Fitting a minibinder to a DUF7793 protein from Arthrobacter

A tryptophan on a helix is the most distinctive residue of the binding site on our target, a DUF7793 domain-containing protein from Arthrobacter.

Target sequence: MRPAYTFETTYEISRLERCAVTVRAREPVSVTEVDALMMLRRGFELTDHRPYVVFVDLNDVVEILPGARRVLASARHVLAASMLGSTPVDRMMAAGYAHAAYPAEYFEDRAAAFQWLAVMHDLLCADPVPHTMSLTIDLDPFDRPRYQPTRG

The starting design is a helical minibinder of 89 residues: SLLEEFKPWLTREVSRLLERGATAREVGRFIVEERVAAIEEYLEEVREAGRGRNPRAERAFIARLDAFLDRIIAEAKEALQEQERRARQ

Computed backbone of the complex, before any changes:
């Protein structure tokens, strides 16, 4: 029996809010062009074919292959991306999005990544139905938040 | 109060950034940084007053801060959209 690769066994993509999704790898991966196309299709479907903001957890992302980087950086339905990482390799991967078609920002603090994404959503969303993304979505708004930029 | 001084100051600073051609990315970063600073300043005031942590009061402060920030963000959105319209003519 041949082991089956499926996108869903490799990645988790979840709807966070009306126009927001989260993406993470379930295991160490090199992100391929096909994976990138599937991520974008899935994100668009989860938000009912509306442009959306995306939170990307870079944990377990070993590399983003050149074809995948081109597809992700040119995505027309992504309003903004926050990328959470912890290593210099993660920071270098995120730096490849400096010229993306949308604002992309690297964080090492999860709360900051979600807060920035919520502000970007509210600044950029063109959905005629009024809505805001909660600034307190960081799961524990009663801890003293500490925003730490990726470069000090 | 802290918010009474913070609100007009932040309104002016965001307007200044927009007048200087700040991008949505830059405005977004500034707003997040100022939110964190306001929360830290609130907590410092509580500590300096000799008061203990009060989660209900903290939630109330954050709710008032975030309601104000939603208005600033909405105004910034309109300004950014207007700048884009002018740049495309």
């Amino acid at each position: 029996m041949r082991p089956a690769y499926t996108f869903e066994t490799t990645y988790e993509i979840s709807r966070l809010e009306r126009c927001a999704v989260t993406v993470r790898a379930r295991e160490p991966v090199s992100v391929t062009e096909v994976d990138a196309l599937m991520m974008l299709r899935r994100g668009f479907e989860l938000t009912d074919h509306r442009p959306y903001v995306v939170f990307v957890d870079l944990n377990d992302v070993v590399e983003i292959l050149p074809g995948a980087r081109r597809v992700l950086a040119s995505a027309r339905h992504v309003l903004a991306a926050s990328m959470l990482g912890s290593t210099p390799v993660d920071r270098m991967m995120a730096a490849g999005y400096a010229h993306a078609a949308y604002p992309a920002e690297y964080f090492e603090d999860r709360a900051a990544a979600f807060q920035w994404l919520a502000v970007m959503h509210d600044l950029l969303c063109a959905d005629p139905v009024p809505h805001t993304m909660s600034l307190t979505i960081d799961l524990d708004p009663f801890d003293r938040p500490r925003y730490q930029p990726t470069r000090g | 109060s802290l918010l009474e001084e913070f609100k007009p100051w932040l309104t002016r600073e965001v307007s200044r950034l927009l007048e200087r051609g700040a991008t949505a990315r830059e405005v977004g970063r500034f707003i997040v940084e100022e939110r964190v600073a306001a929360i830290e300043e609130y907590l410092e005031e509580v500590r300096e007053a000799g008061r203990g942590r009060n989660p209900r009061a903290e939630r109330a402060f954050i709710a008032r801060l975030d309601a104000f920030l939603d208005r600033i963000i909405a105004e910034a959105k309109e300004a950014l959209q207007e700048q884009e319209r002018r740049a495309r003519q």

That tryptophan, Trp116, shares its helical stretch with the target's Val119, Met120, Leu123 and Leu124. Each round tests a substitution against the baseline, meaning the best design so far. All structures are computed, and every statement about binding is a prediction drawn from a modelled interface, not a measurement.

Problem 1. Arg35, on the binder's second helix, lies against Leu135 in a target loop. What happens on changing Arg35 to Gln?

Solution. Computed binding goes down sharply, and the starting design remains the baseline. Gln35 only grazes the target's Gln115, and both it and the binder's Leu69 are left without packing against Leu135. Arginine has a long hydrocarbon stem beneath its charge, and glutamine is probably too short to support the loop in the same way.

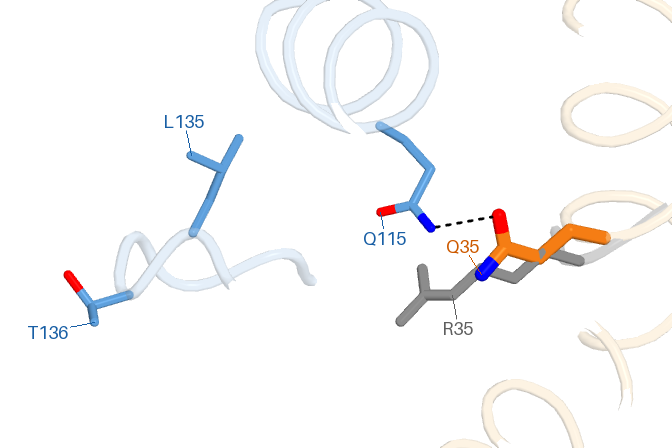
Arg35 to Gln, with the old side chain in gray, the new one in orange, and target residues Gln115, Leu135 and Thr136 in blue. Each close-up shows one of several predicted models, with close polar atoms joined by dashes; some don't hold up in repeat predictions, and the text doesn't count them.

Problem 2. Gly28, on the binder's second helix, makes faint contact with the target's Trp116, Val119, Met120 and Leu123. How does Gly28 to Ala fare?

Solution. The modelled interface improves, and Ala28 joins the baseline. Its methyl group nestles against Trp116, Val119 and Met120. Elsewhere, the binder's Ala24 gains contact with target Met120, and its Leu80 with target Leu123. The methyl likely fills a small hydrophobic gap, and alanine may also steady the helix better than flexible glycine does.

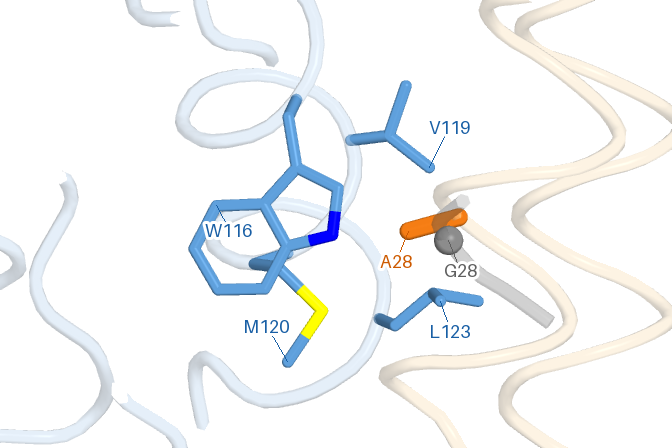
Gly28 to Ala, with target residues Trp116, Val119, Met120 and Leu123.

Problem 3. On the binder's third helix, Leu69 rests against the target's Leu135. What follows from Leu69 to Met?

Solution. Computed binding is about the same, so Leu69 stays. Methionine only brushes Leu135. It is also hydrophobic and similar in size, which may explain why the looser contact matters little.

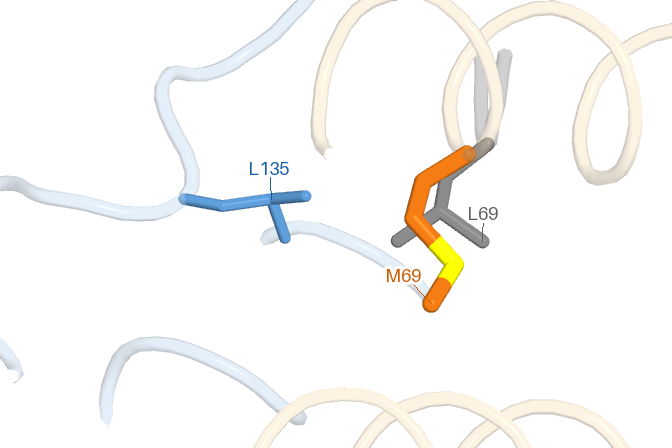
Leu69 to Met, beside target residue Leu135.

Problem 4. Arg25, on the binder's second helix, forms a salt bridge with Glu105 on a target strand and leans on the target's Trp116. What does Arg25 to Gln do?

Solution. The substitution is predicted to be tolerated, with no clear gain, and the baseline keeps arginine. Gln25 sits against the target's Pro103 and Trp116 and hydrogen-bonds to Glu105 and the backbone of Ala104. These contacts plausibly make up for the salt bridge, or the bridge may contribute little to begin with.

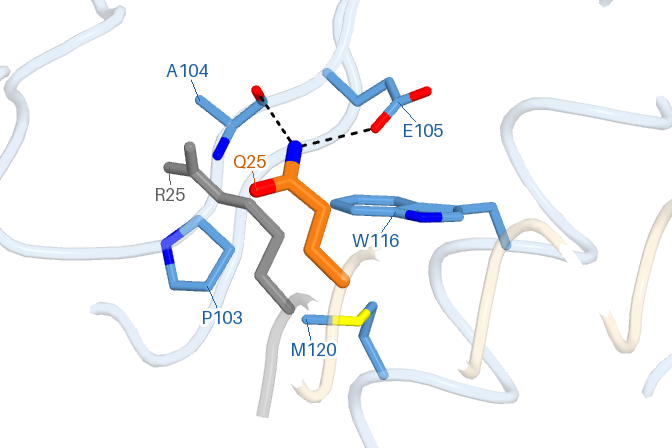
Arg25 to Gln, with target residues Pro103, Ala104, Glu105 and Trp116.

Problem 5. The binder's Ala28 sits among the target's Trp116, Val119 and Met120. What is the effect of Ala28 to Gln?

Solution. The modelled interaction gets much weaker, and alanine is retained. The variant cannot be placed reliably on the target, so its contacts are unknown. A space that suits a methyl group probably has neither room for glutamine nor hydrogen-bond partners for its amide.

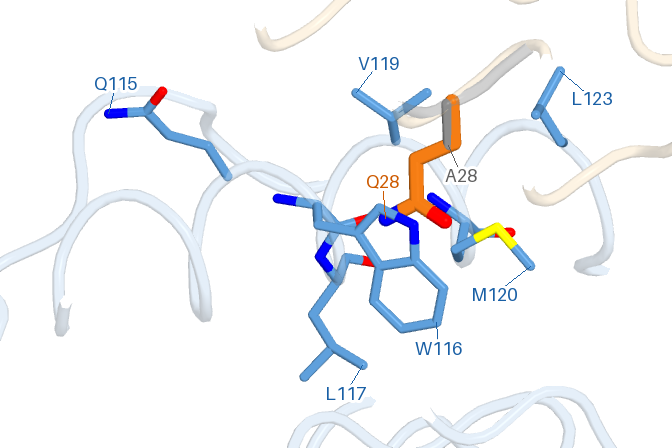
Ala28 to Gln, overlaid on the earlier design's pose, with target residues Trp116, Val119 and Met120.

Problem 6. Ile31, on the binder's second helix, meets the target's Val119. How does the design respond to Ile31 to Trp?

Solution. This substitution is predicted to be severely damaging and is not carried forward. No dependable bound arrangement emerges. Both side chains are hydrophobic, so shape is the likelier cause: the broad indole ring may not fit between the binder and target helices.

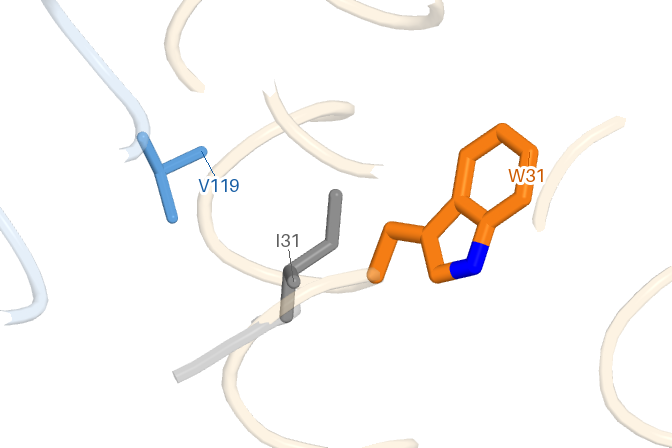
Ile31 to Trp, superimposed on the earlier design's pose, with target residue Val119.

Problem 7. Ala24, on the binder's second helix, touches the target's Met120 and Leu124. What comes of Ala24 to Leu?

Solution. The modelled interface deteriorates markedly, leaving the baseline as it is. Leu24 still meets Leu124 but no longer lies against Met120, and the binder's Leu80 loses its contact with target Leu123. That distant loss suggests that the larger side chain props the binder away from the target helix.

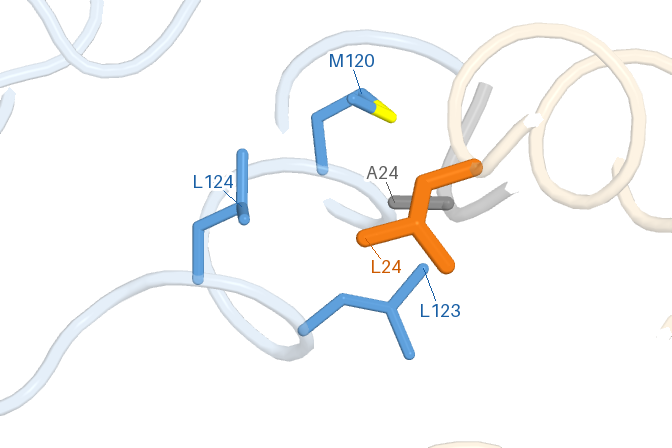
Ala24 to Leu, with target residues Met120, Leu123 and Leu124.

Problem 8. From the binder's third helix, Ile73 contacts the target's Val119, Asp122 and Leu123. What happens with Ile73 to Tyr?

Solution. Computed binding falls steeply, so Ile73 remains. The variant's position on the target is too uncertain to read contacts from. Compact, branched isoleucine presumably fits against this helix in a way that a long, rigid ring with a polar tip cannot.

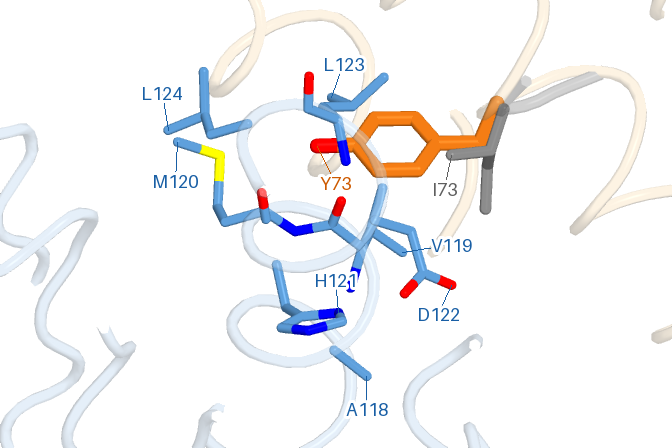
Ile73 to Tyr, overlaid on the earlier design's pose, with target residues including Val119, Asp122 and Leu123.

Problem 9. Val36, on the binder's second helix, just reaches the target's Gln115. How does Val36 to Tyr compare?

Solution. The modelled interaction is essentially unchanged, and valine stays for this round. Tyr36 lies against the target's Arg146. Aromatic rings often pair well with arginine, but this new contact brings no evident net benefit.

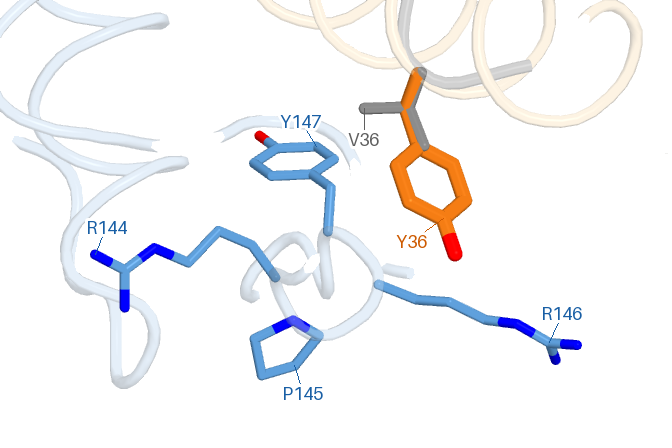
Val36 to Tyr, with the old binder laid onto the new pose, beside target residues Arg144, Pro145, Arg146 and Tyr147.

Problem 10. The binder's Val36 still has its glancing contact with the target's Gln115. What about Val36 to His?

Solution. Computed binding goes up, and the design carrying Ala28 and His36 becomes the baseline. Histidine makes only light contact with Gln148 in a target loop, which does not explain the gain. A modestly sized polar ring may suit this edge of the interface better than valine or the larger tyrosine, but that is conjecture.

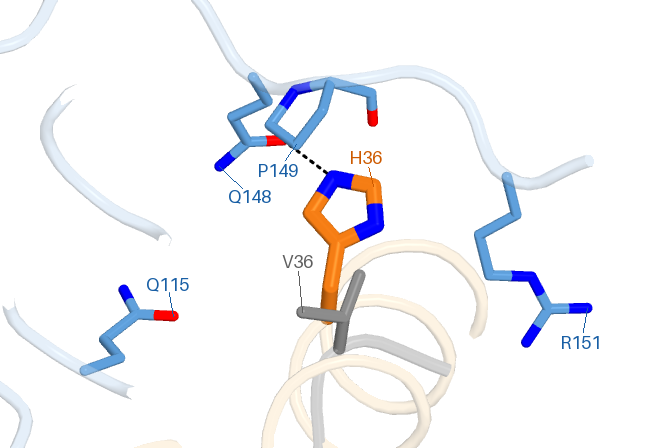
Val36 to His, with target residues Gln115, Gln148, Pro149 and Arg151.

Problem 11. In this baseline, the binder's Arg25 touches the target's Pro103 and Trp116, hydrogen-bonds to the Ala104 backbone and forms a salt bridge with Glu105. What does Arg25 to Gln do now that His36 is present?

Solution. Once again computed binding holds level, and arginine is kept. Gln25 preserves the packing and the backbone hydrogen bond, while a hydrogen bond to Glu105 replaces the salt bridge. A neutral polar side chain appears to serve about as well as a positive one.

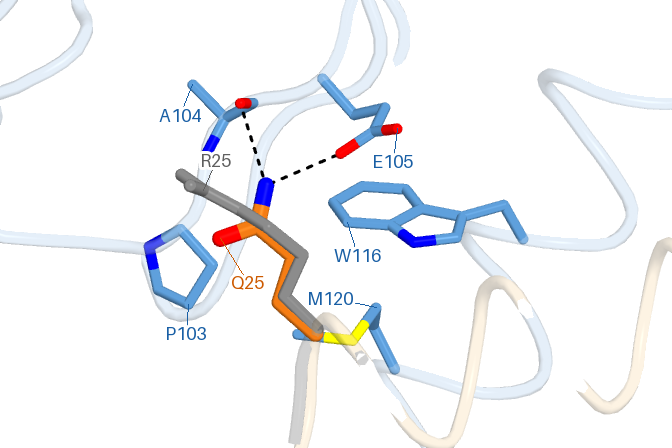
Arg25 to Gln, beside target residues Pro103, Ala104, Glu105 and Trp116.

Problem 12. The methyl of the binder's Ala28 remains in contact with the target's Trp116, Val119 and Met120. What results from Ala28 to Arg?

Solution. The modelled interface deteriorates badly, and Ala28 stays. The prediction settles on no trustworthy placement for the binder. As with glutamine here, the likely trouble is a long polar side chain in a tight hydrophobic space, with the added cost of burying a charge.

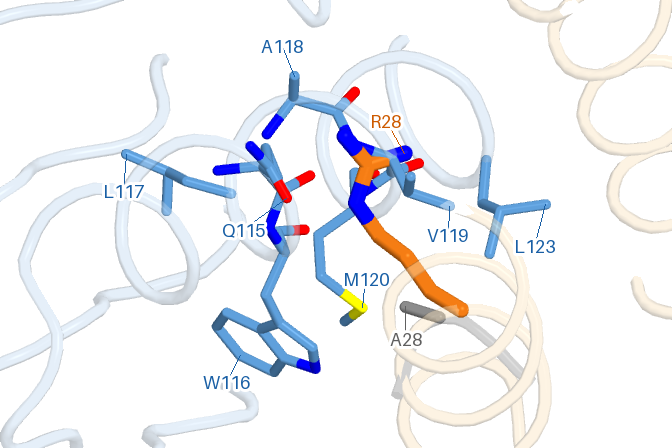
Ala28 to Arg, superimposed on the earlier design's pose, with target residues Trp116, Val119 and Met120.

Problem 13. The binder's Arg35, now next to His36, still lies along the target's Leu135. How does Arg35 to Gln fare in this setting?

Solution. It is predicted to be highly damaging, and the baseline keeps Arg35. This time the bound structure is too uncertain to describe. A large loss in both backgrounds supports the idea that arginine's reach, or perhaps its charge, matters beside this loop.

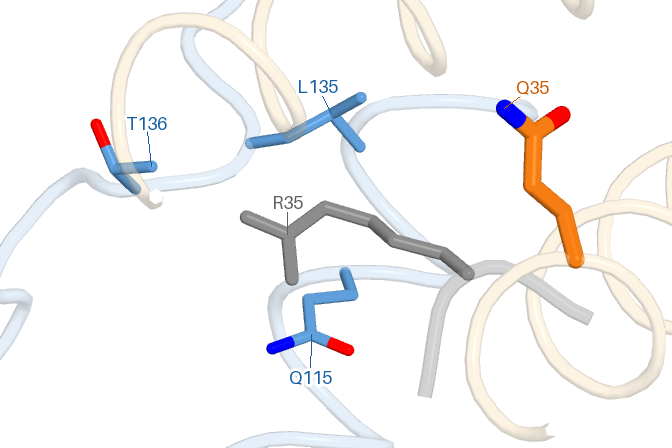
Arg35 to Gln, overlaid on the earlier design's pose, with target residues Gln115, Leu135 and Thr136.

Problem 14. The binder's Arg25 pairs with the target's Glu105 and also contacts Pro103, Trp116 and the Ala104 backbone. What is the effect of reversing its charge, Arg25 to Glu?

Solution. The modelled interaction is about as strong as before, and the baseline does not change. Glu25 keeps only the contact with Pro103. The lost contacts and the negative charge near Glu105 might have suggested a penalty. Taken with the glutamine rounds, the result implies that this side chain's interactions add little overall, perhaps because water competes for the polar ones.

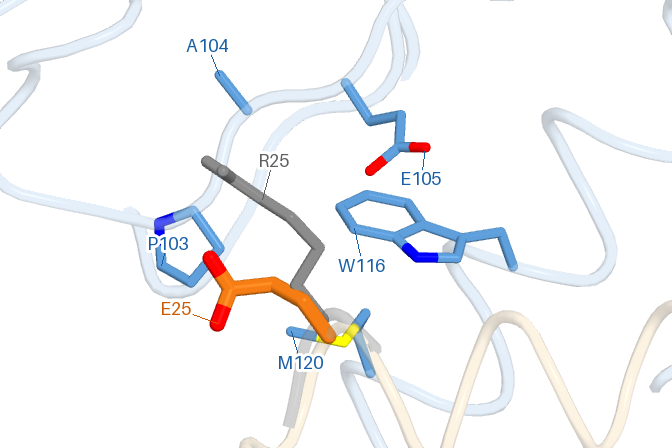
Arg25 to Glu, with target residues Pro103, Ala104, Glu105 and Trp116.

Problem 15. Asp66, on the binder's third helix, sits against the target's Leu135. What follows from Asp66 to Val?

Solution. Computed binding goes down a long way, and Asp66 is retained. There is no reliable model of the complex to show why. Valine might seem a natural partner for leucine, but its branching close to the backbone could fit poorly here, or the aspartate's charge could help organize nearby binder side chains.

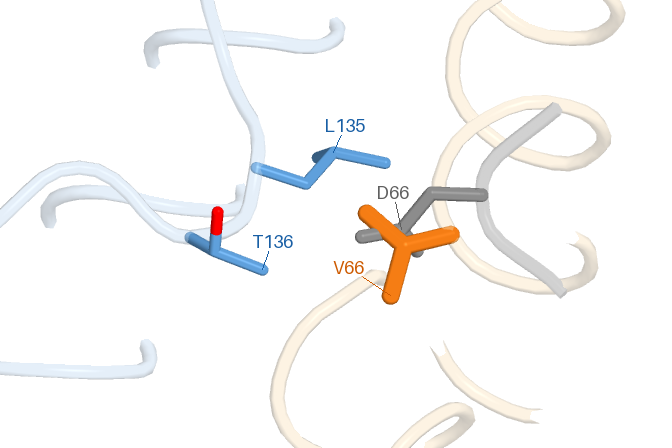
Asp66 to Val, superimposed on the earlier design's pose, with target residues Leu135 and Thr136.

The best design of the series carries Gly28 to Ala and Val36 to His. Its computed binding is far stronger than that of the starting design, and its interface is predicted with confidence.

Final sequence: SLLEEFKPWLTREVSRLLERGATAREVARFIVEERHAAIEEYLEEVREAGRGRNPRAERAFIARLDAFLDRIIAEAKEALQEQERRARQ

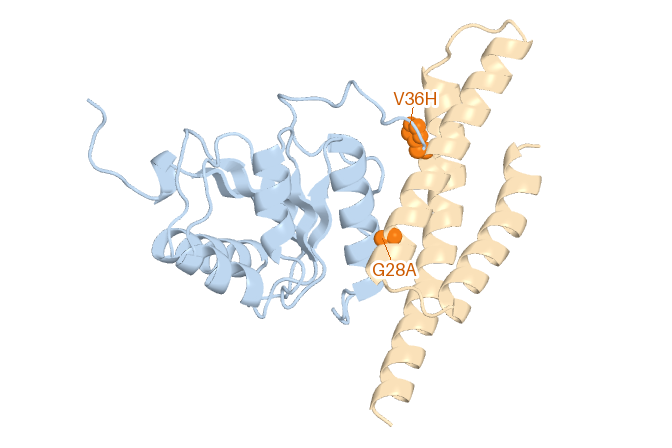
The whole final complex, with the target in pale blue, the binder in pale orange, and the side chains that differ from the start as orange spheres.

For this target, the predictions favor a close hydrophobic fit against the helix bearing Trp116, Val119, Met120, Leu123 and Leu124. On the binder, that means alanine at positions 24 and 28 and isoleucine at 31 and 73. Position 28 is especially exacting, since glycine seems too small while glutamine and arginine seem too large or too polar. The binder's Val27, Val32, Lys77 and Leu80 also touch this helix in the model, though no substitution tests them.

Beside the target's Leu135, the predictions favor keeping the binder's Arg35 and Asp66, with either leucine or methionine at 69. Histidine is the best of the residues compared at binder position 36, for unclear reasons. Position 25 accepts arginine, glutamine or glutamate, so its salt bridge appears dispensable. The changes to avoid, by these predictions, are added bulk at 24 and 28, large aromatic rings at 31 and 73, glutamine at 35 and valine at 66.